Designing a minibinder against a HIRAN domain-containing protein

A phenylalanine near the target's N-terminus stood out from a helical stretch rich in leucine and isoleucine. The target was a HIRAN domain-containing protein from Hydrogenophilales (possibly one domain of it), and the binder was a helical chain of 79 residues. Structures and outcomes alike came from computational prediction, with nothing measured in a lab.

Target sequence: MIRRDFIKNIASLLGLGALPVAVQAREAATRRHLIQQCPLAGFQYHEGEALWSQMSAGNRLELIREPANPFDANAIRIDWNGHKLGYIPRIQNQAAARLLDEGTRLEARIGRLETHSNPWNRMEVEVWLVV

Starting binder: SDEAVDRFFENGSFREKRAFMVAHPEKTVRYIERMAKKFGLSKELTQAMADVARALADPKAPKEARRLQRKLAKLLEQQ

Modelled complex:
């Protein structure tokens, strides 16, 4: 039996099993819920091609809000290891931008990488709600 | 013995363990303390668990039990 199992078992015994997610959140052990899958906008204009051989599905991506972006107040920049790859598409960024601005924890990952002539089809971005 | 209590909490059904806790709150608290030490839980968290176990065994204080359960839930969030 490991630490997490003991905490879960004793919390249930002490009547916390009906309590919300708070009791469950202890497990290192952040719960993650996939809320969005989308292409990466602008892949061909940034560092993605130069970094292609270093990236893999499942790699962590950074979500960086750009509320002062003159072209889109909902802009969310995507970086990999500090290198700019592009943006969440404008038509798909409104909910994620609001969540980020409200202080909600979101994480991004590379969902799929595929060699393709159309840059829009090269990278799928996964956005996860972290609770 | 402590070993018998530990084996009971590992092997017993939820209903059996709950009944034992109500009947024997101090043995349940000692089990909690042994396991908390084993897994390096804080003294504050350990005490909060013990407080709930004792309160659940006291039929005169159901609101206090719920208050202590909420306190424990908050501490678990902070871990």
């Amino acid at each position: 039996m490991i630490r997490r199992d003991f905490i879960k078992n004793i919390a249930s015994l002490l009547g916390l099993g009906a309590l919300p997610v708070a009791v469950q959140a202890r497990e290192a052990a952040t719960r993650r819920h996939l809320i969005q899958q989308c292409p990466l906008a602008g892949f061909q204009y940034h560092e993605g091609e130069a970094l292609w051989s270093q990236m893999s599905a499942g790699n962590r991506l950074e979500l960086i809000r750009e509320p002062a972006n003159p072209f889109d107040a909902n802009a969310i920049r995507i970086d990999w290891n500090g290198h700019k790859l592009g943006y969440i598409p404008r038509i798909q960024n409104q909910a994620a931008a609001r969540l980020l601005d409200e202080g909600t924890r979101l994480e991004a990952r590379i969902g799929r990488l595929e060699t393709h002539s159309n840059p829009w089809n090269r990278m799928e971005v996964e956005v996860w709600l972290v609770v | 013995s402590d070993e018998a209590v530990d084996r009971f909490f590992e092997n017993g059904s939820f209903r059996e363990k709950r009944a034992f806790m109500v009947a024997h709150p101090e043995k349940t608290v000692r089990y909690i303390e042994r396991m908390a030490k084993k897994f390096g839980l804080s003294k504050e968290l350990t005490q909060a668990m013990a407080d709930v176990a004792r309160a659940l065994a006291d039929p005169k204080a159901p609101k206090e039990a719920r208050r202590l359960q909420r306190k424990l839930a908050k501490l678990l969030e902070q871990q």

That phenylalanine, target F6, lay against binder Y31, M35, F39 and L41. Binder F9, F14, K17 and M21 gathered around target L13, and binder M49, V52 and L56 met target L14. Each variant was built on the best design so far and compared with it. Below, mutated positions belong to the binder, and the residues they touch belong to the target.

Variant 1. The mutations were R to K at position 18, I to L at 32 and L to N at 76. R18 had grazed L13 and G15, I32 had rested on I10, and L76 had brushed I7, A11, L16 and V23. The variant ranked worse and was dropped. No reliable pose emerged, though polar asparagine plausibly suited that greasy patch poorly.

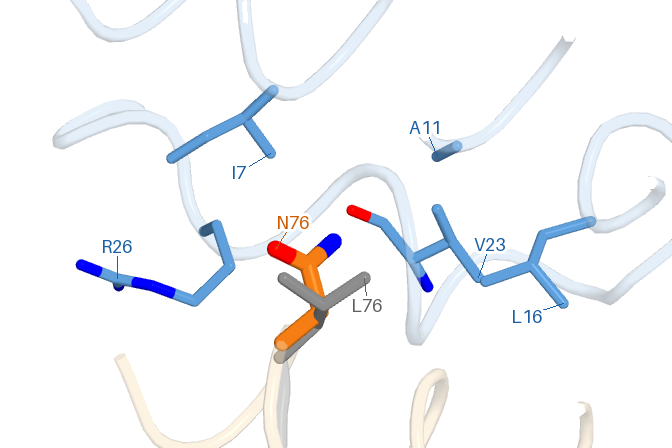
L76N, overlaid on the earlier pose, near target I7, A11 and L16, with the old side chain gray, the new one orange and target residues blue. Each close-up shows one of several predicted models, with close polar atoms joined by dashes; the text goes by what most predictions agree on, which may be fewer bonds.

Variant 2. R became M at position 18, E became K at 64, and A became E at 73. R18 had skimmed L13 and G15, A73 had skimmed L16 and L19, and E64 had no stable partner. Predicted affinity rose, making this the best design so far. The pose shifted, and M18 settled against L13, A18, V21 and A22, while K64 and E73 made little or no contact. A flexible nonpolar chain probably suited this surface better than a charged one, though it was not tested alone.

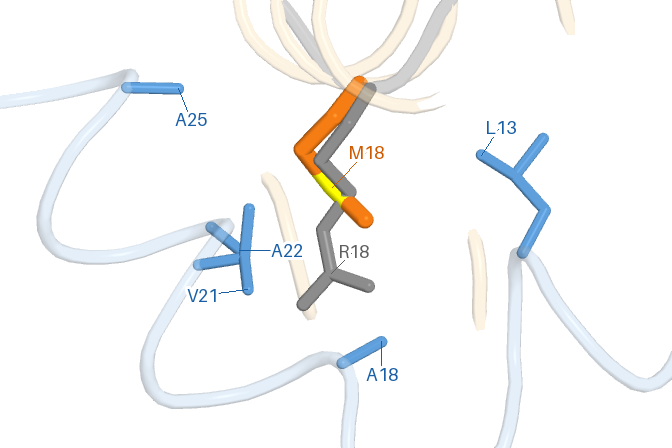
R18M near target L13, A18, V21 and A22, with the old binder overlaid on the new pose.

Variant 3. This combined S to Y at position 1, F to L at 8 and P to V at 62. S1 had no lasting contact, F8 had grazed A57 and G58, and P62 had grazed L19. It came out ahead in the prediction and was carried forward. L8 packed against A57, while Y1 and V62 touched the target only lightly. Binder D2 now lay on R112 and hydrogen-bonded to the L113 backbone, and binder E3 bonded to W52. The smaller leucine may have let the first helix sit closer.

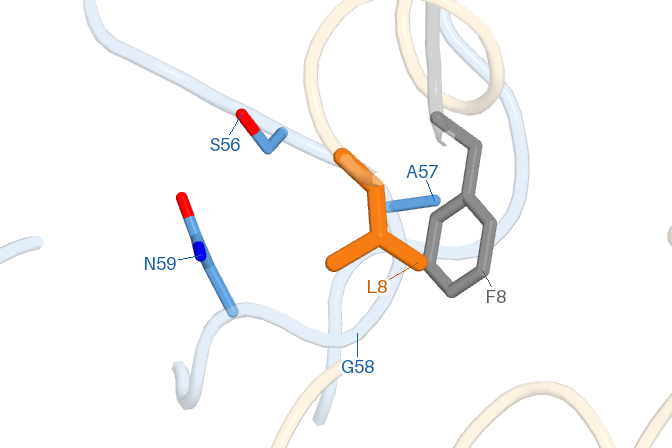
F8L beside target S56, A57 and G58.

Variant 4. L went back to F at position 8, with F to Y at 14 and V to D at 62. L8 had met A57, F14 had covered L13, A18 and V21, and V62 had brushed L19 and R26. The modelled interaction got weaker. D62 formed a salt bridge with R26, but F8 lost A57, Y14 lost A18, and the recently gained contacts of binder D2 and E3 disappeared. Loosening the first helix apparently cost more than the salt bridge returned.

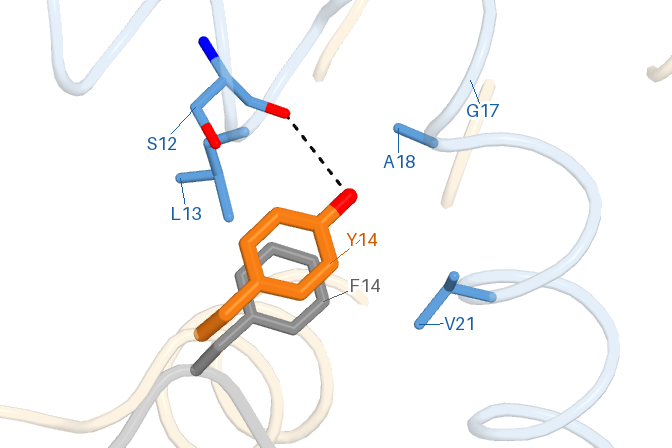
F14Y beside target L13, A18 and V21.

Variant 5. A changed to Y at position 4, P to D at 59 and L to Q at 76. A4 had nestled among S56, A57 and L113, with a backbone hydrogen bond to A57. P59 had touched R26, and L76 had lain on I7 and A11. The result was a large predicted loss. D59 kept R26, but Y4 made no stable contact and Q76 merely grazed A11. Tyrosine was probably too big for alanine's niche, and glutamine likely gave up useful nonpolar packing.

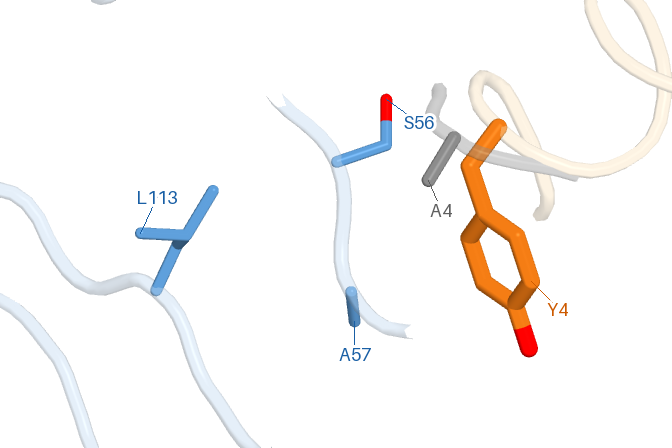
A4Y near target S56, A57 and L113.

Variant 6. The mutations were D to W at position 2 and Q to D at 79. D2 had engaged R112 and the L113 backbone, and Q79 had hydrogen-bonded to R3. This ranked far worse. D79 made a salt bridge with R3, but W2 found no partner, and binder E3 and L8 lost their hold on L113 and A57. A small acid seemed better suited than a bulky ring to the spot beside R112.

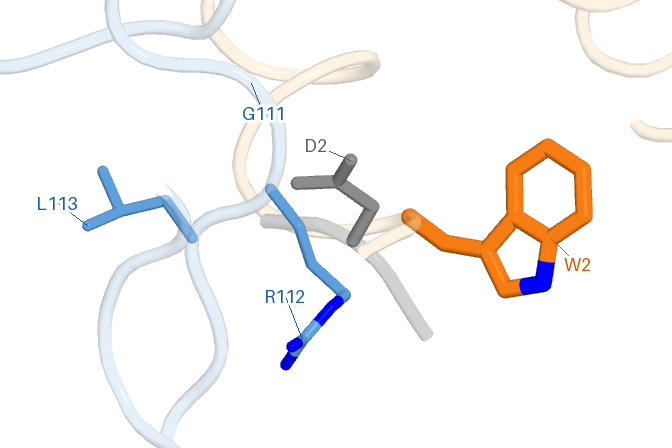
D2W near target G111, R112 and L113.

Variant 7. R became E at position 7, F became L at 39, and L became M at 41. R7 had hydrogen-bonded to the backbone of W52 and M55, F39 had covered I2, R3 and F6, and L41 had covered R3, F6 and I7. Predicted affinity fell sharply, and the binder could not be placed reliably. Glutamate would be unwelcome beside backbone carbonyls, and the packing around F6 may also have suffered.

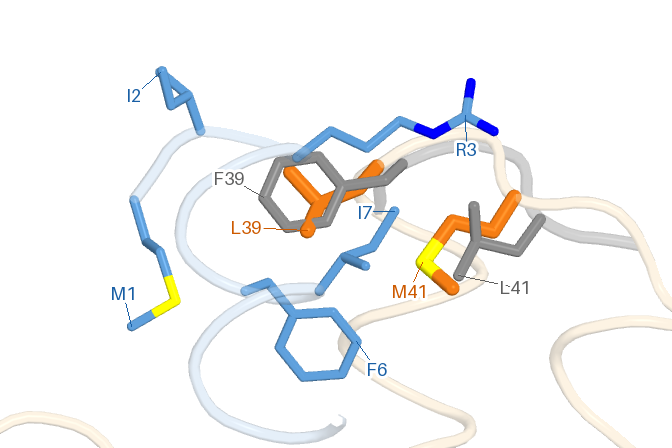
F39L and L41M near target I2, R3, F6 and I7.

Variant 8. This paired A to H at position 4 and R to H at 7 with A to W at 57. A4 had sat against S56, A57 and L113, R7 had reached W52, S53 and M55, and binder A57 had skimmed R26. It came out far behind in the prediction. There was no dependable pose to inspect, but crowding by the new rings was a plausible cause.

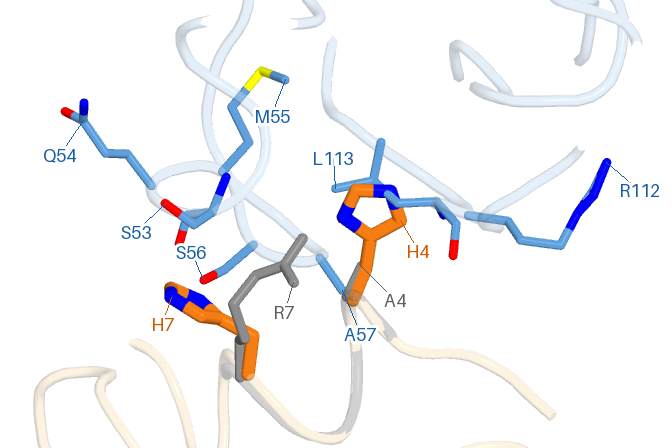
A4H and R7H, overlaid on the earlier pose, near target S53, S56, A57 and L113.

Variant 9. The mutations were A to E at position 4, L to F at 8 and Q to M at 69. A4 and L8 had both met target A57, and Q69 had hydrogen-bonded to the backbone of L14 and G15. The modelled interaction got much weaker. F8 lay on S56, A57 and G58, and M69 on L14, G15, L16 and L19. E4 took over the R112 and L113 contacts from binder D2 and lost its own bond to A57, suggesting a displaced first helix.

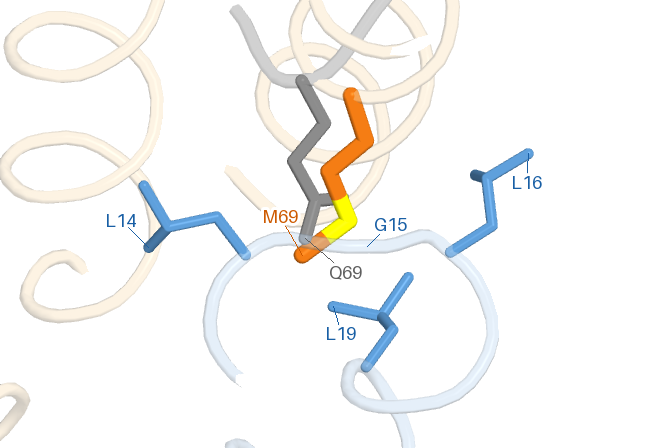
Q69M beside target L14, G15, L16 and L19.

Variant 10. A again became E at position 4, this time with Y to L at 31. A4 had fitted against S56, A57 and L113, and Y31 against F6. Another large predicted loss followed. L31 let go of F6, and E4 again replaced binder D2 at R112 and L113, while binder E3 lost its bond to W52. The repeated disturbance pointed to position 4 needing a small residue.

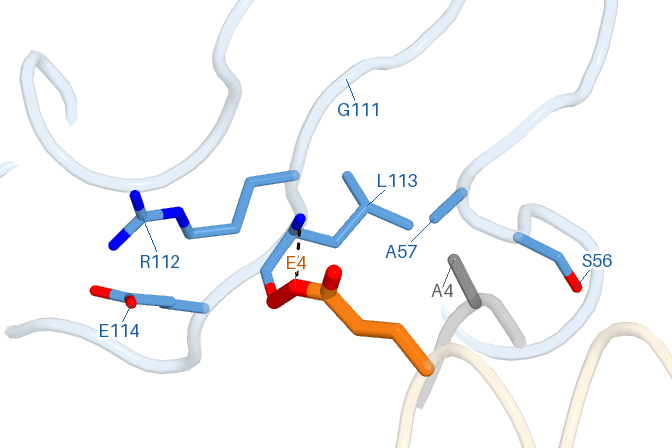
A4E near target A57, R112 and L113.

Variant 11. F changed to L at position 39, and A to F at 57. F39 had spanned I2, R3 and F6, while binder A57 had only brushed R26. The variant ranked far worse, and no trustworthy pose was found. Both mutations echoed earlier losses, so either removing the ring at 39 or adding bulk at 57 could have been responsible.

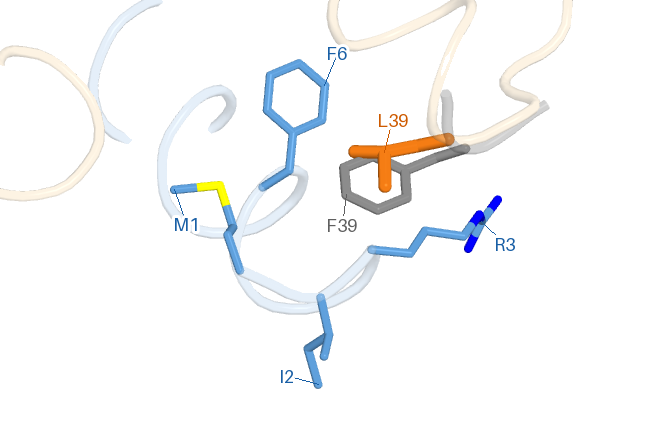
F39L, overlaid on the earlier pose, near target I2, R3 and F6.

Variant 12. Y became R at position 31, and R became K at 66. Y31 had lain on F6, and R66 on L19. Predicted affinity held about level, so the best design so far stayed. R31 only grazed M1 and F6, while K66 reached both L16 and L19. Either the tyrosine mattered little or the changes offset each other.

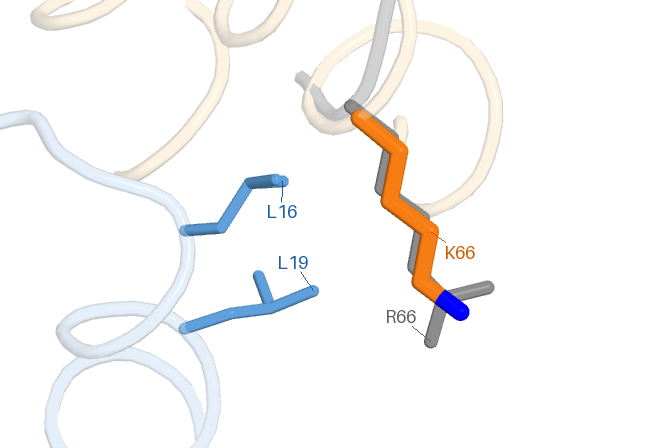
R66K beside target L16 and L19.

Variant 13. This combined M to I at position 35, V to I at 52 and R to K at 66. The old residues had touched F6, L14 and L19, respectively. It ranked about the same and was not kept. Each replacement retained its partner, suggesting that these sites accepted similar side chains.

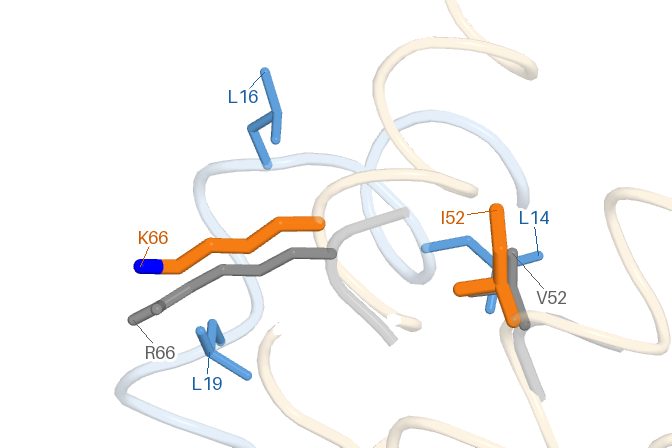
R66K and V52I near target L14, L16 and L19.

Variant 14. The mutations were R to A at position 7, Y to L at 31 and Q to M at 69. R7 had bonded to the W52 and M55 backbone, Y31 had met F6, and Q69 had bonded to the L14 and G15 backbone. The modelled interaction was essentially unchanged. A7 touched S56, L31 lost F6, and M69 traded hydrogen bonds for wider nonpolar packing. R7 thus seemed dispensable. Tolerance of L31 and M69 here also strengthened the case against E4 in variants 9 and 10.

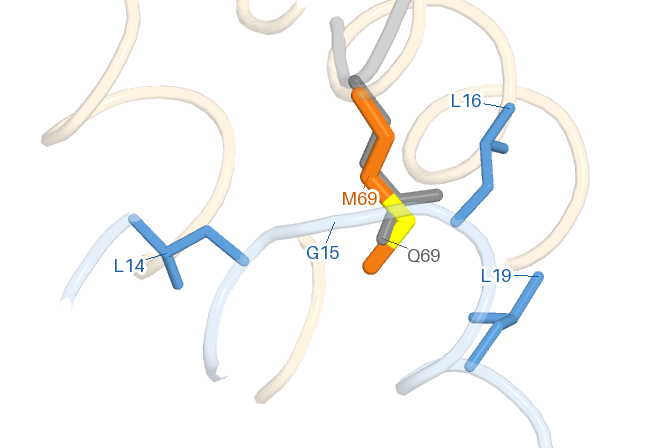
Q69M next to target L14, G15, L16 and L19.

Variant 15. A went to S at position 19, Y to F at 31 and R to M at 66. Binder A19 had skimmed A25, Y31 had rested on F6, and R66 on L19. The variant came out level in the prediction and was set aside. S19 and F31 kept the old contacts, and M66 covered L16 and L19. Position 66 apparently needed no charge.

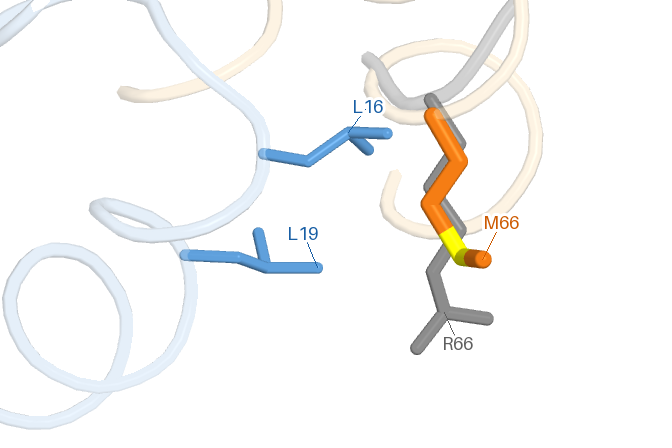
R66M beside target L16 and L19.

Variant 16. E became A at position 3, L became F at 8, and L became N at 56. E3 had hydrogen-bonded to W52, L113 and T115, and L8 had met A57. L56 had lain on L14, L19 and A22, with a backbone bond to R26. Predicted affinity fell steeply, leaving no reliable pose. Lost hydrogen bonds, bulk at 8 and a polar group among leucines could each have contributed.

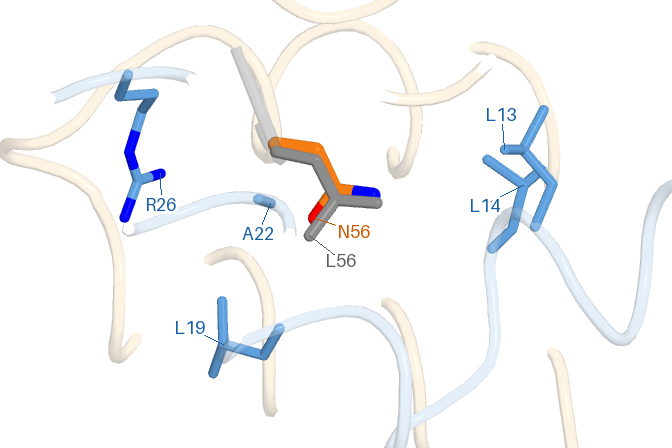
L56N, overlaid on the earlier pose, near target L14, L19 and A22.

Variant 17. The mutations were F to W at position 9, F to H at 39 and L to T at 72. F9 had touched L13, F39 had covered I2, R3 and F6, and L72 had met L14. There was no clear predicted gain or loss, and none was adopted. W9 kept L13, and T72 lost L14. H39 preserved the old packing and added hydrogen bonds to M1 and R3. Set against the leucine variants, this hinted that position 39 preferred a flat ring.

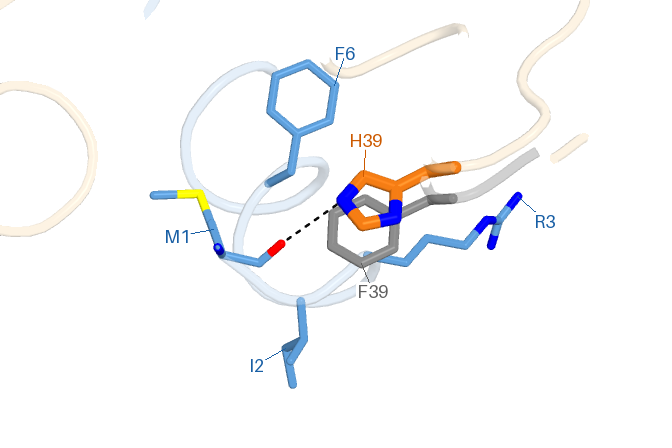
F39H beside target M1, I2, R3 and F6.

Variant 18. E changed to D at position 16, and R to K at 66. E16 had no stable target contact, and R66 had lain on L19. This ranked better and became the best design so far. K66 spanned L16 and L19, while D16 stayed clear of the target. The contacts did not explain the gain, since K66 had packed the same way in the level variant 12.

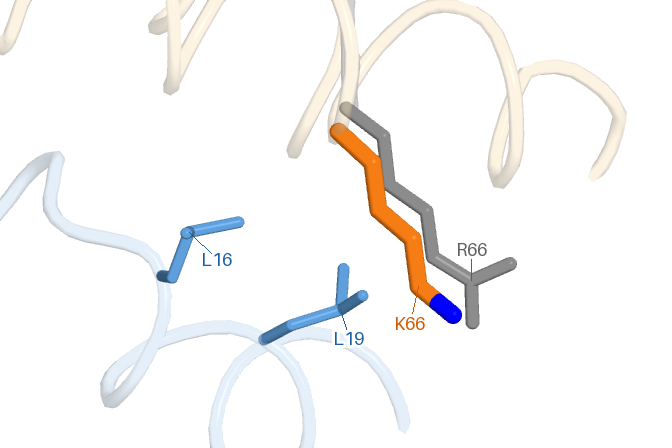
R66K next to target L16 and L19.

Variant 19. This combined E to A at position 10, L to R at 41 and L to I at 56. E10 had touched M1, L41 had covered R3, F6 and I7, and L56 had packed against L14 and A22. It came out behind in the prediction. A10 hardly reached M1, R41 kept only I7, and I56 lost A22. Packing thinned at each site, and R41 may also have been repelled by target R3.

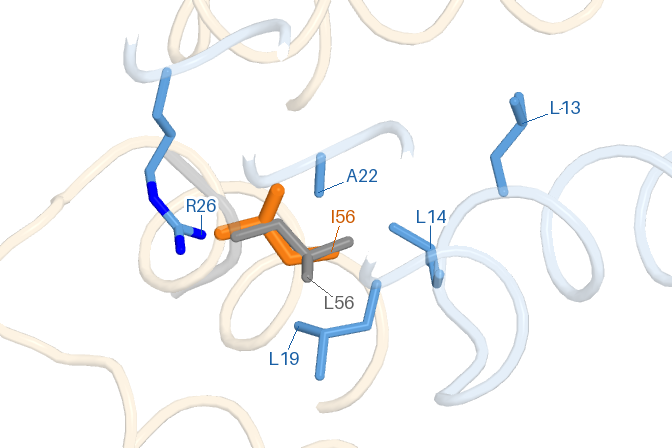
L56I near target L14, A22 and R26.

The best design overall was variant 18, which ranked far better than the start and had a confidently predicted interface. It carried S to Y at position 1, F to L at 8, E to D at 16, R to M at 18, P to V at 62, E to K at 64, R to K at 66 and A to E at 73.

Final binder: YDEAVDRLFENGSFRDKMAFMVAHPEKTVRYIERMAKKFGLSKELTQAMADVARALADPKAVKKAKRLQRKLEKLLEQQ

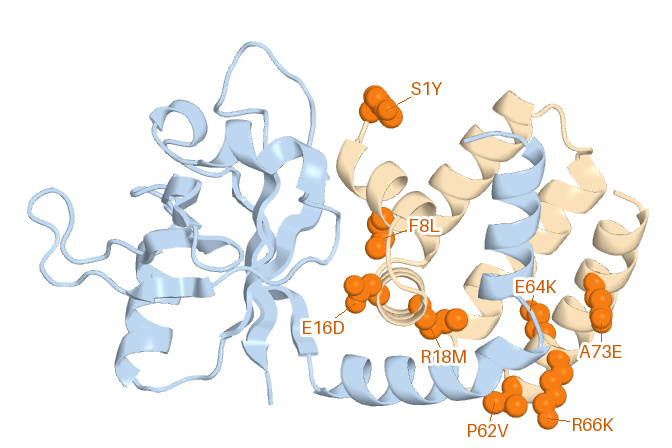
The whole final complex, with the target pale blue, the binder pale orange and side chains that differ from the start as orange spheres.

Although mutations were never tested singly, the predictions favored two features. The first was nonpolar cover for the target's N-terminal helices: a ring at binder position 39 and leucine at 41 over target F6, leucine at 76 on target I7 and A11, and F14, M18, M21 and L56 around target L13, L14, V21 and A22. The second was a close-fitting first binder helix, with acidic D2 and E3 hydrogen-bonding to target W52, L113 and T115, and with tiny A4 and aliphatic L8 against target A57.

Binder positions 31, 66 and 69 accepted varied side chains, and position 7 accepted alanine. The predictions argued against larger residues at binder positions 2, 4, 8 and 57, leucine at 39, and polar replacements at 41, 56 and 76. New salt bridges to target R3 or R26 did not rescue variants whose first helix had lost its contacts.